A minibinder against a Sphingomonas phage tail assembly protein

The surface covered by this binder lay mostly along the C-terminal helices of the target, a phage tail assembly protein from Sphingomonas. It also took in an acidic strand near the N-terminus and a patch where a short helix ran into a loop. The binder had 71 residues in four helices. All structures were computed, and so was every judgment of whether a change strengthened, weakened or preserved binding.

Target sequence: MTEAKNTETITLEEDAATEDGQVLLPKGTVITLRRPRGGALRGANLGGLVRMEYDQIAMVAPRITTPPLVPHIFAALDPADVTQIAGEIANFLLTSAAREALFQRG

Starting binder sequence: MSEQARRAIENAAASYLVAESDRLEEILTRLLRRNPEAIREVREIAERARPDSPAARRLRRILDRIERESQ

Here is the predicted structure of the unmutated complex.
Amino acid sequence: MTEAKNTETITLEEDAATEDGQVLLPKGTVITLRRPRGGALRGANLGGLVRMEYDQIAMVAPRITTPPLVPHIFAALDPADVTQIAGEIANFLLTSAAREALFQRG
Amino acid sequence: MSEQARRAIENAAASYLVAESDRLEEILTRLLRRNPEAIREVREIAERARPDSPAARRLRRILDRIERESQ
């Protein structure tokens, strides 16, 4: 449960497609997320990121993903894929010490 | 349940215990309704957290509700 990792991956479970059906990224695409540093977090609300609030995740995701999940692609993601991405971003923000303190003492 | 689903559940649970919100409750509820076998694992996470914390107690109540619905 250490927070030493600088990257995580998710695999899209659904096509990222526009409302008229144009596929922007196919199901099975691997998205690499990098641990956000201060510049990637500029303008973001850290509490909102931890709470997986959509607007905060959408602001940060393009800055730290490969391929970059630019706004029109991010808007096309299936909600299940958004949730996985949001969870990984939130997880990067929890330090290993904070997670250990949360889970160690009762 | 896939490994990605398990990880999403763990991440949402950890976030809930740090920063409770209606949004995270909604996310956890949807994930656990799709993956009821993970309820036990989230209950274990809550037990390892500060057991008497308000967040852990509330998380256990969410789990109890979901478990009751699946019966």

In the starting model, the binder's first helix ran from target E8 and E13, past target G87 and N91, to target L94. Its first loop and second helix covered target R51 and M52, and the end of its third helix met the target's tail. Residues below are the binder's unless marked as the target's. Each mutant was built on and compared with the parent, the best design at that point.

Incorporating L17Q/V18I/A49S was predicted to reduce affinity sharply. V18 had rested on target L94, while L17 and A49 had grazed target L102. The mutant could not be placed reliably, so its contacts were unknown. Polar side chains may have suited this leucine surface poorly.

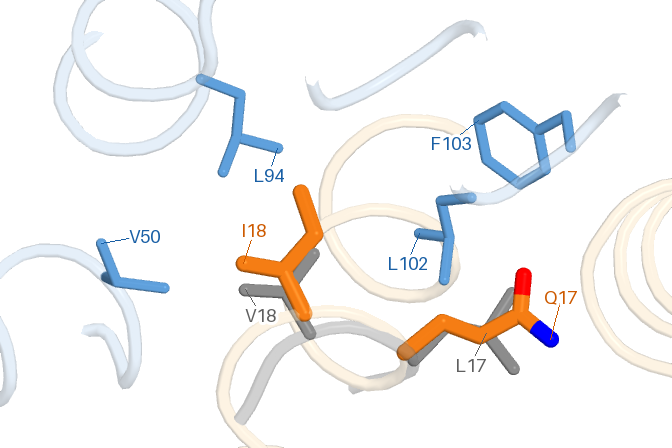
V18I and L17Q laid onto the parent's pose near target L94, L102 and F103, with old side chains gray, new ones orange and target residues blue. Each close-up shows one of several predicted models, with close polar atoms joined by dashes; the text counts only contacts that most of the models share.

Upon N11I, the modelled complex formed far less readily. N11, in the first helix, had hydrogen-bonded to target E88 and the backbone of target G87. Isoleucine still lay against target G87 and N91 but could make neither bond, and Q4 lost its hold on target Q84. In this setting, nonpolar contact apparently did not make up for those losses.

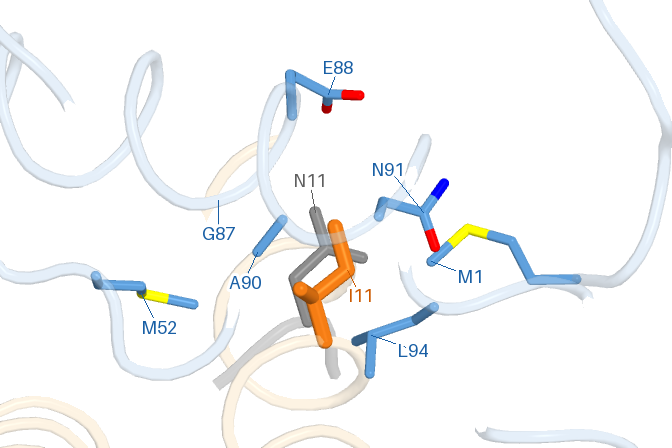
N11I beside target G87, E88 and N91.

If R23N was made, the binder was expected to bind better. R23, early in the second helix, had hydrogen-bonded to the backbone of target M52. Asparagine bonded to the backbone of both target R51 and M52 and touched target E53, while V18 gained contact with target L102. A short, neutral amide probably fitted this exposed backbone more closely than a long arginine. This mutant became the parent.

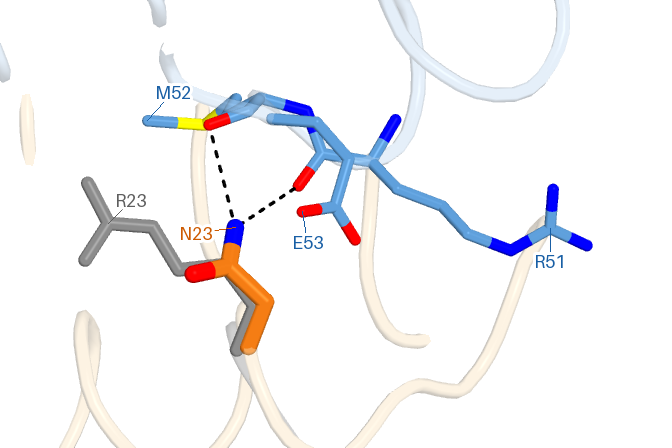
R23N with target R51, M52 and E53.

N11L/A14I/R48E/R60F, applied to this parent, yielded a looser predicted binder. Leucine at 11 lay against target G87, E88 and N91 without the asparagine's hydrogen bonds, and V18 lost target L102. I14 only brushed the target, as alanine had. E48 stayed on target F103, and position 60 remained off the interface. The lost bonds may have contributed, but no single change could be blamed.

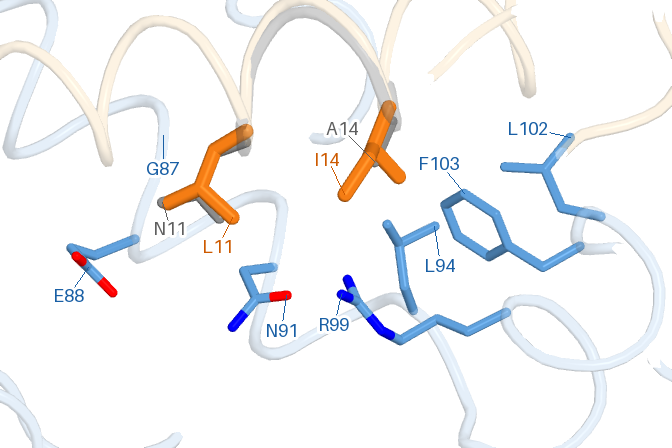
N11L and A14I among target G87, E88, N91, L94 and L102.

For the A8L/I27M/R48Y/R50I mutant, the interface was computed to bind much worse. No trustworthy placement emerged. In the parent, I27 had rested on target M52 and R48 on target F103, with A8 near target Q84 and R50 near the target's tail. Several regions were altered at once, leaving the cause open.

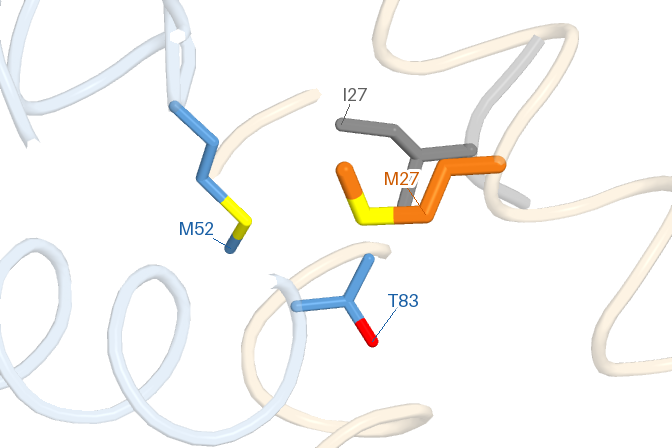
I27M near target M52 and T83.

The binder carrying N11D/R34D/I45T/R50F fell far short of the parent in predicted binding. It too lacked a dependable pose. Aspartate would have put a negative charge beside target E88, where N11 had made a hydrogen bond, and threonine would have weakened the nonpolar contact of I45 with target F103. Both were plausible liabilities, while R34 and R50 had made only glancing contacts.

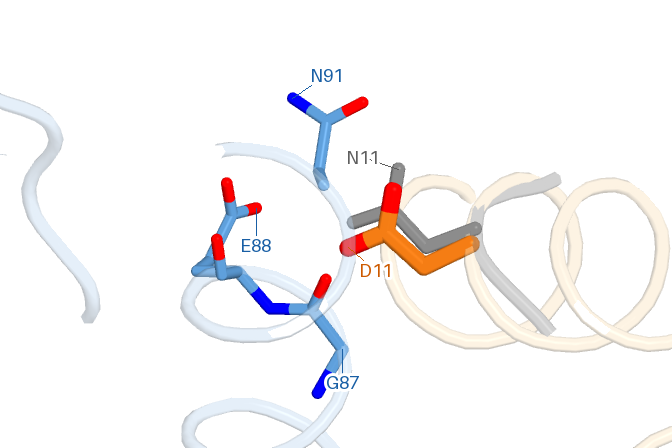
N11D laid onto the parent's pose beside target G87, E88 and N91.

Introducing A8L/L17V/I27W/L31S was expected to cut affinity severely. L17 had lain against target L102 and F103, I27 against target M52, and L31 against target T83. Shrinking those leucines while enlarging positions 8 and 27 may have spoiled the fit, though the model was too uncertain to show how.

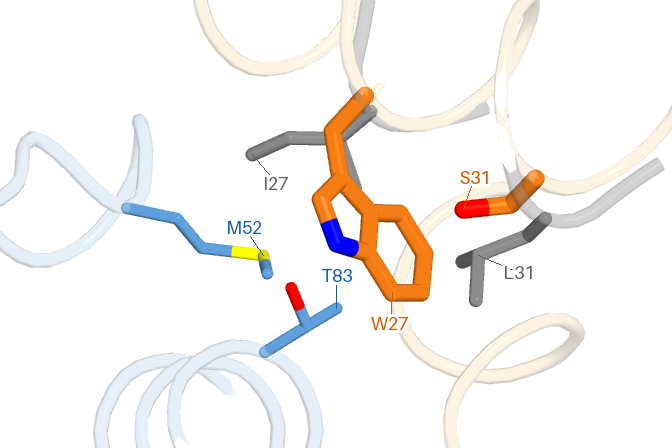
I27W and L31S laid onto the parent's pose near target M52 and T83.

With R30W, the complex was predicted to form about as readily as before. R30, in the second helix, had only skimmed target T83. Tryptophan settled on target P79 and A80, and A8 gained contact with target Q84. Added surface at this edge seemed to bring little, and the change was not kept.

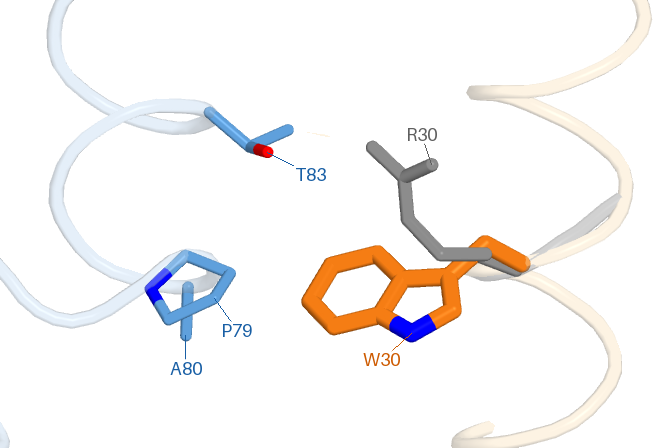
R30W with target P79, A80 and T83.

When A14L/S21D/R30Q was made, the binder was computed to bind far worse. L14 reached target F103, and Q30 had no lasting contact. S21, in the first loop, had rested on target R51. Aspartate added a salt bridge to that arginine but also sat close to target E53, so repulsion may have offset the attraction.

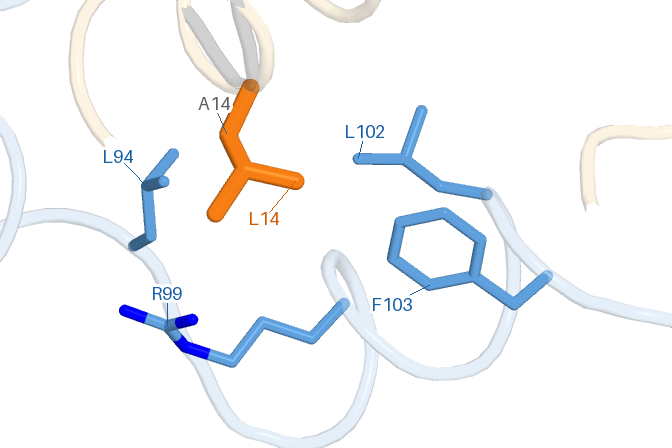
A14L near target L94, R99, L102 and F103.

N11I/A14I/S15A yielded a tighter predicted binder. I11 again covered target G87 and N91 without hydrogen bonds, and I14 lightly touched target L94, R99, L102 and F103. A15 gave up the serine's bond to the backbone of target V50. Elsewhere, S2 bonded to target E13 and A8 met target Q84. Since N11I alone had hurt the starting design, its effect evidently depended on context. Together, the changes may have given the first helix a more continuous nonpolar face. All three were carried forward in the new parent.

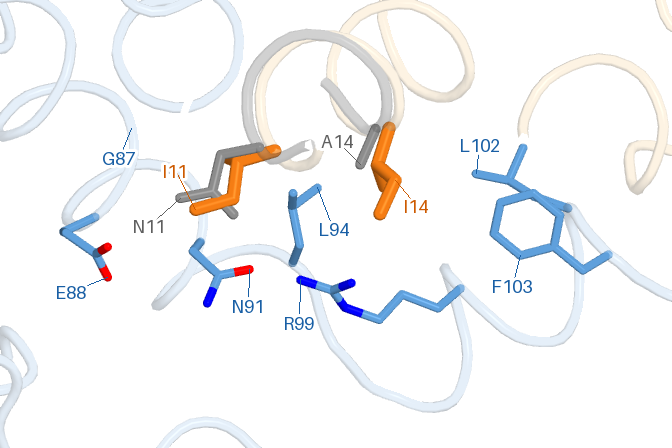
N11I and A14I with target G87, N91, L94, R99, L102 and F103.

For the I45P/A49S/R50N mutant, the modelled interface bound much worse. In this parent, R50 had hydrogen-bonded to the backbone of target A101 and, through its own backbone, to that of target L102. N50 held neither, although S49 picked up target A101. P45 still touched target F103, but proline may have distorted the third helix. The first helix also lost contacts with target E13 and Q84.

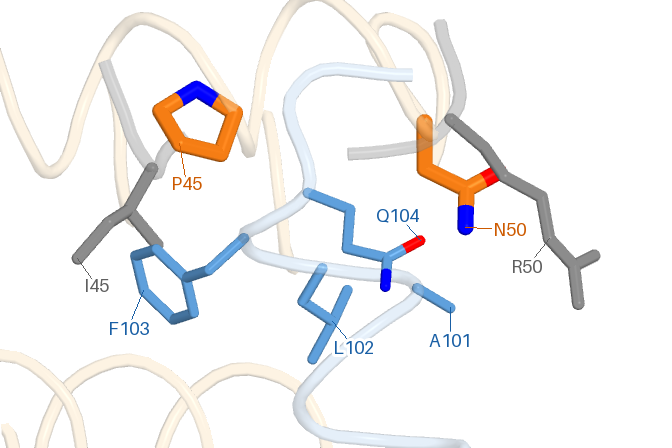
R50N and I45P beside target A101, L102, F103 and Q104.

A binder carrying R7K/S21A/R30Y was predicted to underperform the parent by a wide margin. Lysine kept the salt bridges of R7 to target E8 and E88, A21 stayed on target R51, and Y30 brushed target P79 and A80. N23 lost its bond to the backbone of target M52, but the contacts hardly explained so large a drop.

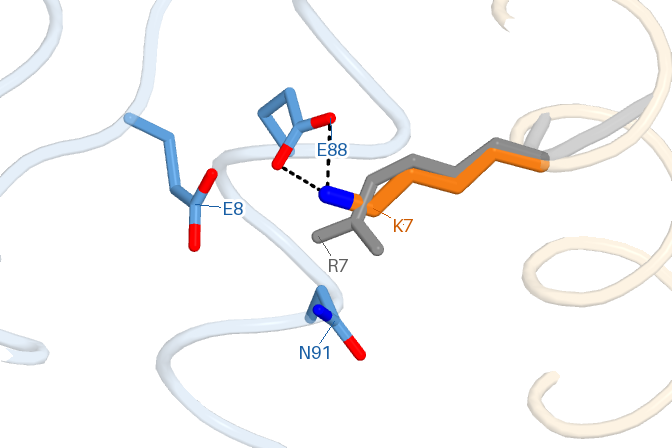
R7K with target E8, E88 and N91.

Incorporating I11S/I14L/S21G/N23P was expected to lower affinity greatly. The mutant had no reliable pose. Proline could not have reproduced the side-chain bonds of N23 to the backbone of target R51 and M52, and small residues at 11 and 21 would have offered less surface to target N91 and R51.

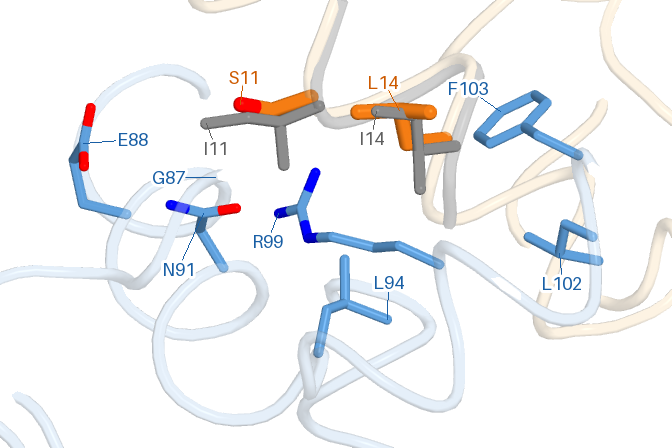
I11S and I14L laid onto the parent's pose near target G87, N91, L94 and F103.

Upon I11N/I14L/L31M/E47R, the computed complex formed less readily. N11 regained its bond to target E88, and L14 leaned on target F103. M31 stayed on target T83, R47 made no lasting contact, and A19 lost target R51. Restoring a hydrogen bond was thus not enough to improve this combination.

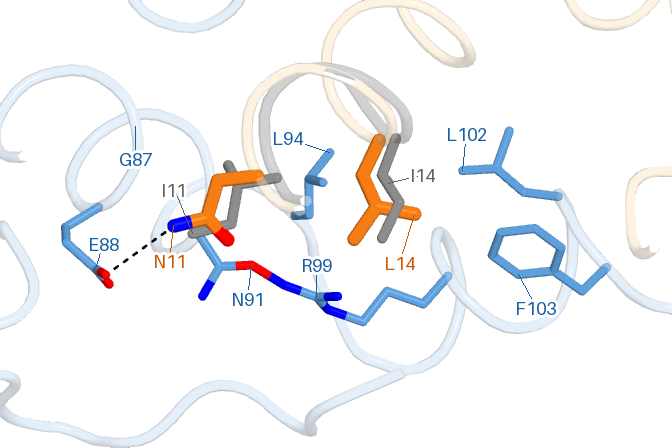
I11N and I14L near target G87, E88, N91 and F103.

If M1S/A8T/V18A/E20P was made, the binder was predicted to bind better. M1 had made no steady contact, whereas the backbone of S1 bonded to target E13, replacing the bond from S2. T8 extended the contact with target Q84 to target T83. A18 let go of target L94 but kept target L102. P20 grazed target R51 as glutamate had, and may have stiffened the first loop. The gain could not be assigned to one change, and all four passed into the new parent.

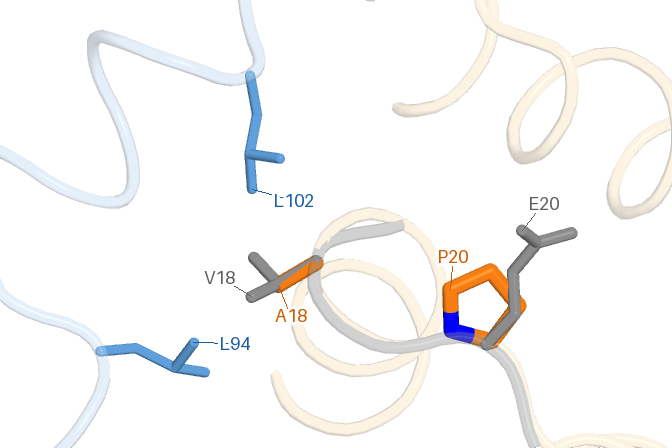
V18A and E20P with target L94 and L102.

S1Y/E10W/I11H/A19W, applied to this parent, gave a much looser binder in the model. H11 bonded to target E88 and W19 spread from target R51 onto target V50. However, Y1 lost the bond to target E13, W10 found no steady partner, and L17 lost target L102. The bulky rings may have unsettled the first helix.

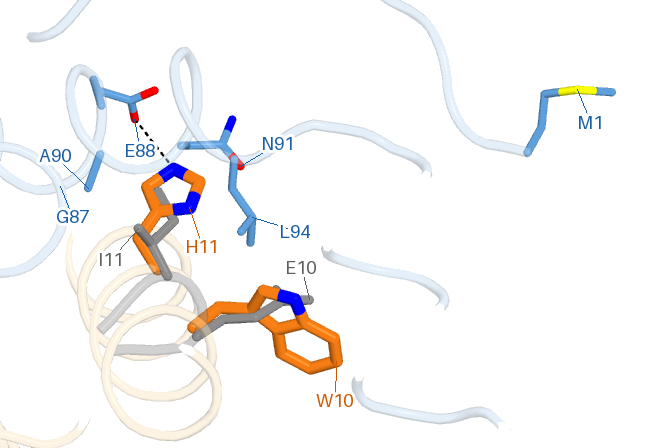
I11H and E10W near target M1, G87, E88 and N91.

For the R7W/I14A/A18D mutant, predicted binding was far worse. The binder shifted on the target. W7 kept a hydrogen bond to target E88 but lost the salt bridges and lay on target L102 and F103, which L17 no longer reached. A14 gave up the isoleucine's contacts with target M1 and R99, and D18 moved from target L102 to target T95 and A98. Removing the charge at 7 and adding one at 18 could each have encouraged the shift.

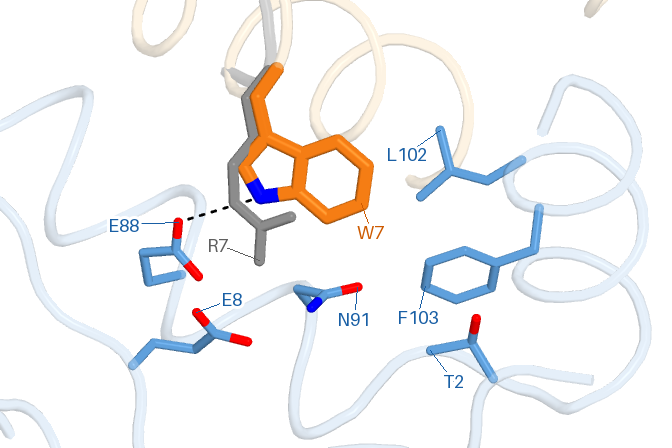
R7W with target E8, E88, L102 and F103.

The binder carrying S1N/R7K/S21W/L24Y trailed the parent badly in computed binding. It could not be positioned with confidence. S21 had rested on target R51, and L24 on target R51 and M52, so aromatic rings may have crowded this patch. The effects of the changes facing target E8, E13 and E88 could not be separated out.

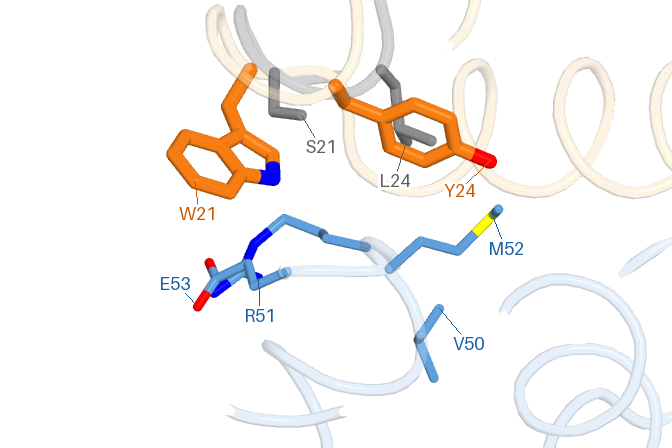
L24Y and S21W near target V50, R51, M52 and E53.

Introducing E10V/A12Q/A19L/N23D was predicted to reduce affinity steeply. V10 made no steady contact, Q12 reached target M52, and L19 extended from target R51 to target G47 and V50. Yet D23 lost the asparagine's backbone bonds, S21 lost target R51, and L24 lost target M52. Aspartate lacks the amide's hydrogen-bond donor and may have been repelled by target E53.

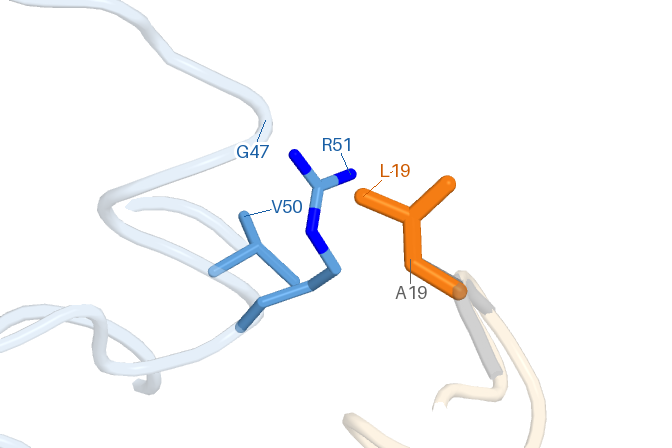
A19L with target G47, V50 and R51.

The best design overall was M1S/A8T/N11I/A14I/S15A/V18A/E20P/R23N. It had a confidently modelled interface and was predicted to bind far better than the starting binder.

Final binder sequence: SSEQARRTIEIAAIAYLAAPSDNLEEILTRLLRRNPEAIREVREIAERARPDSPAARRLRRILDRIERESQ

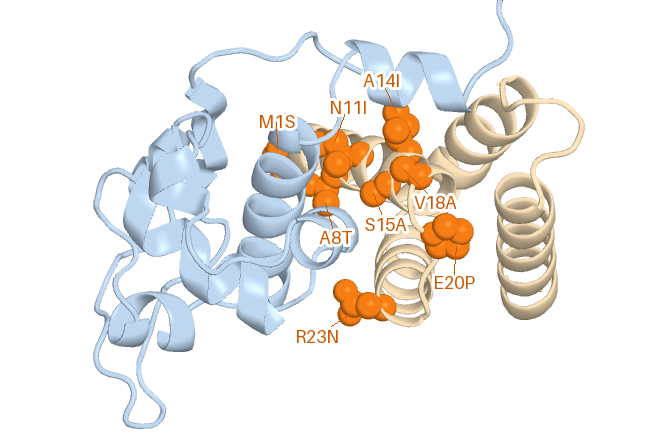
The final complex, with the target pale blue, the binder pale orange and the side chains that differ from the start as orange spheres.

The predictions favored a first helix that was polar at its start and nonpolar further along. S1 and Q4 hydrogen-bonded to target E13, Q4 and T8 met target Q84, and R7 paired with target E8 and E88. Beyond these, I11 covered target G87 and N91, I14 met target M1 and R99, and L17 and A18 lay on target L102. Isoleucine at 11 was favored only in a design that also carried I14 and A15.

At target R51 and M52, the predictions favored a short neutral amide at 23, the only gain traced to a single change, with small residues at 19 and 21 and aliphatic ones at 24 and 27. The target's tail was held by L17, I45 and R48 against target F103, and by backbone hydrogen bonds from positions 47 to 50.

The predictions disfavored designs with aspartate near target E53 or E88, bulky residues at 19, 21 or 24, leucine at 14, proline at 23 or 45, or any replacement of R7 or R50, although these were all tested alongside other changes. Tryptophan at 30, tested alone, added contact without improving predicted binding.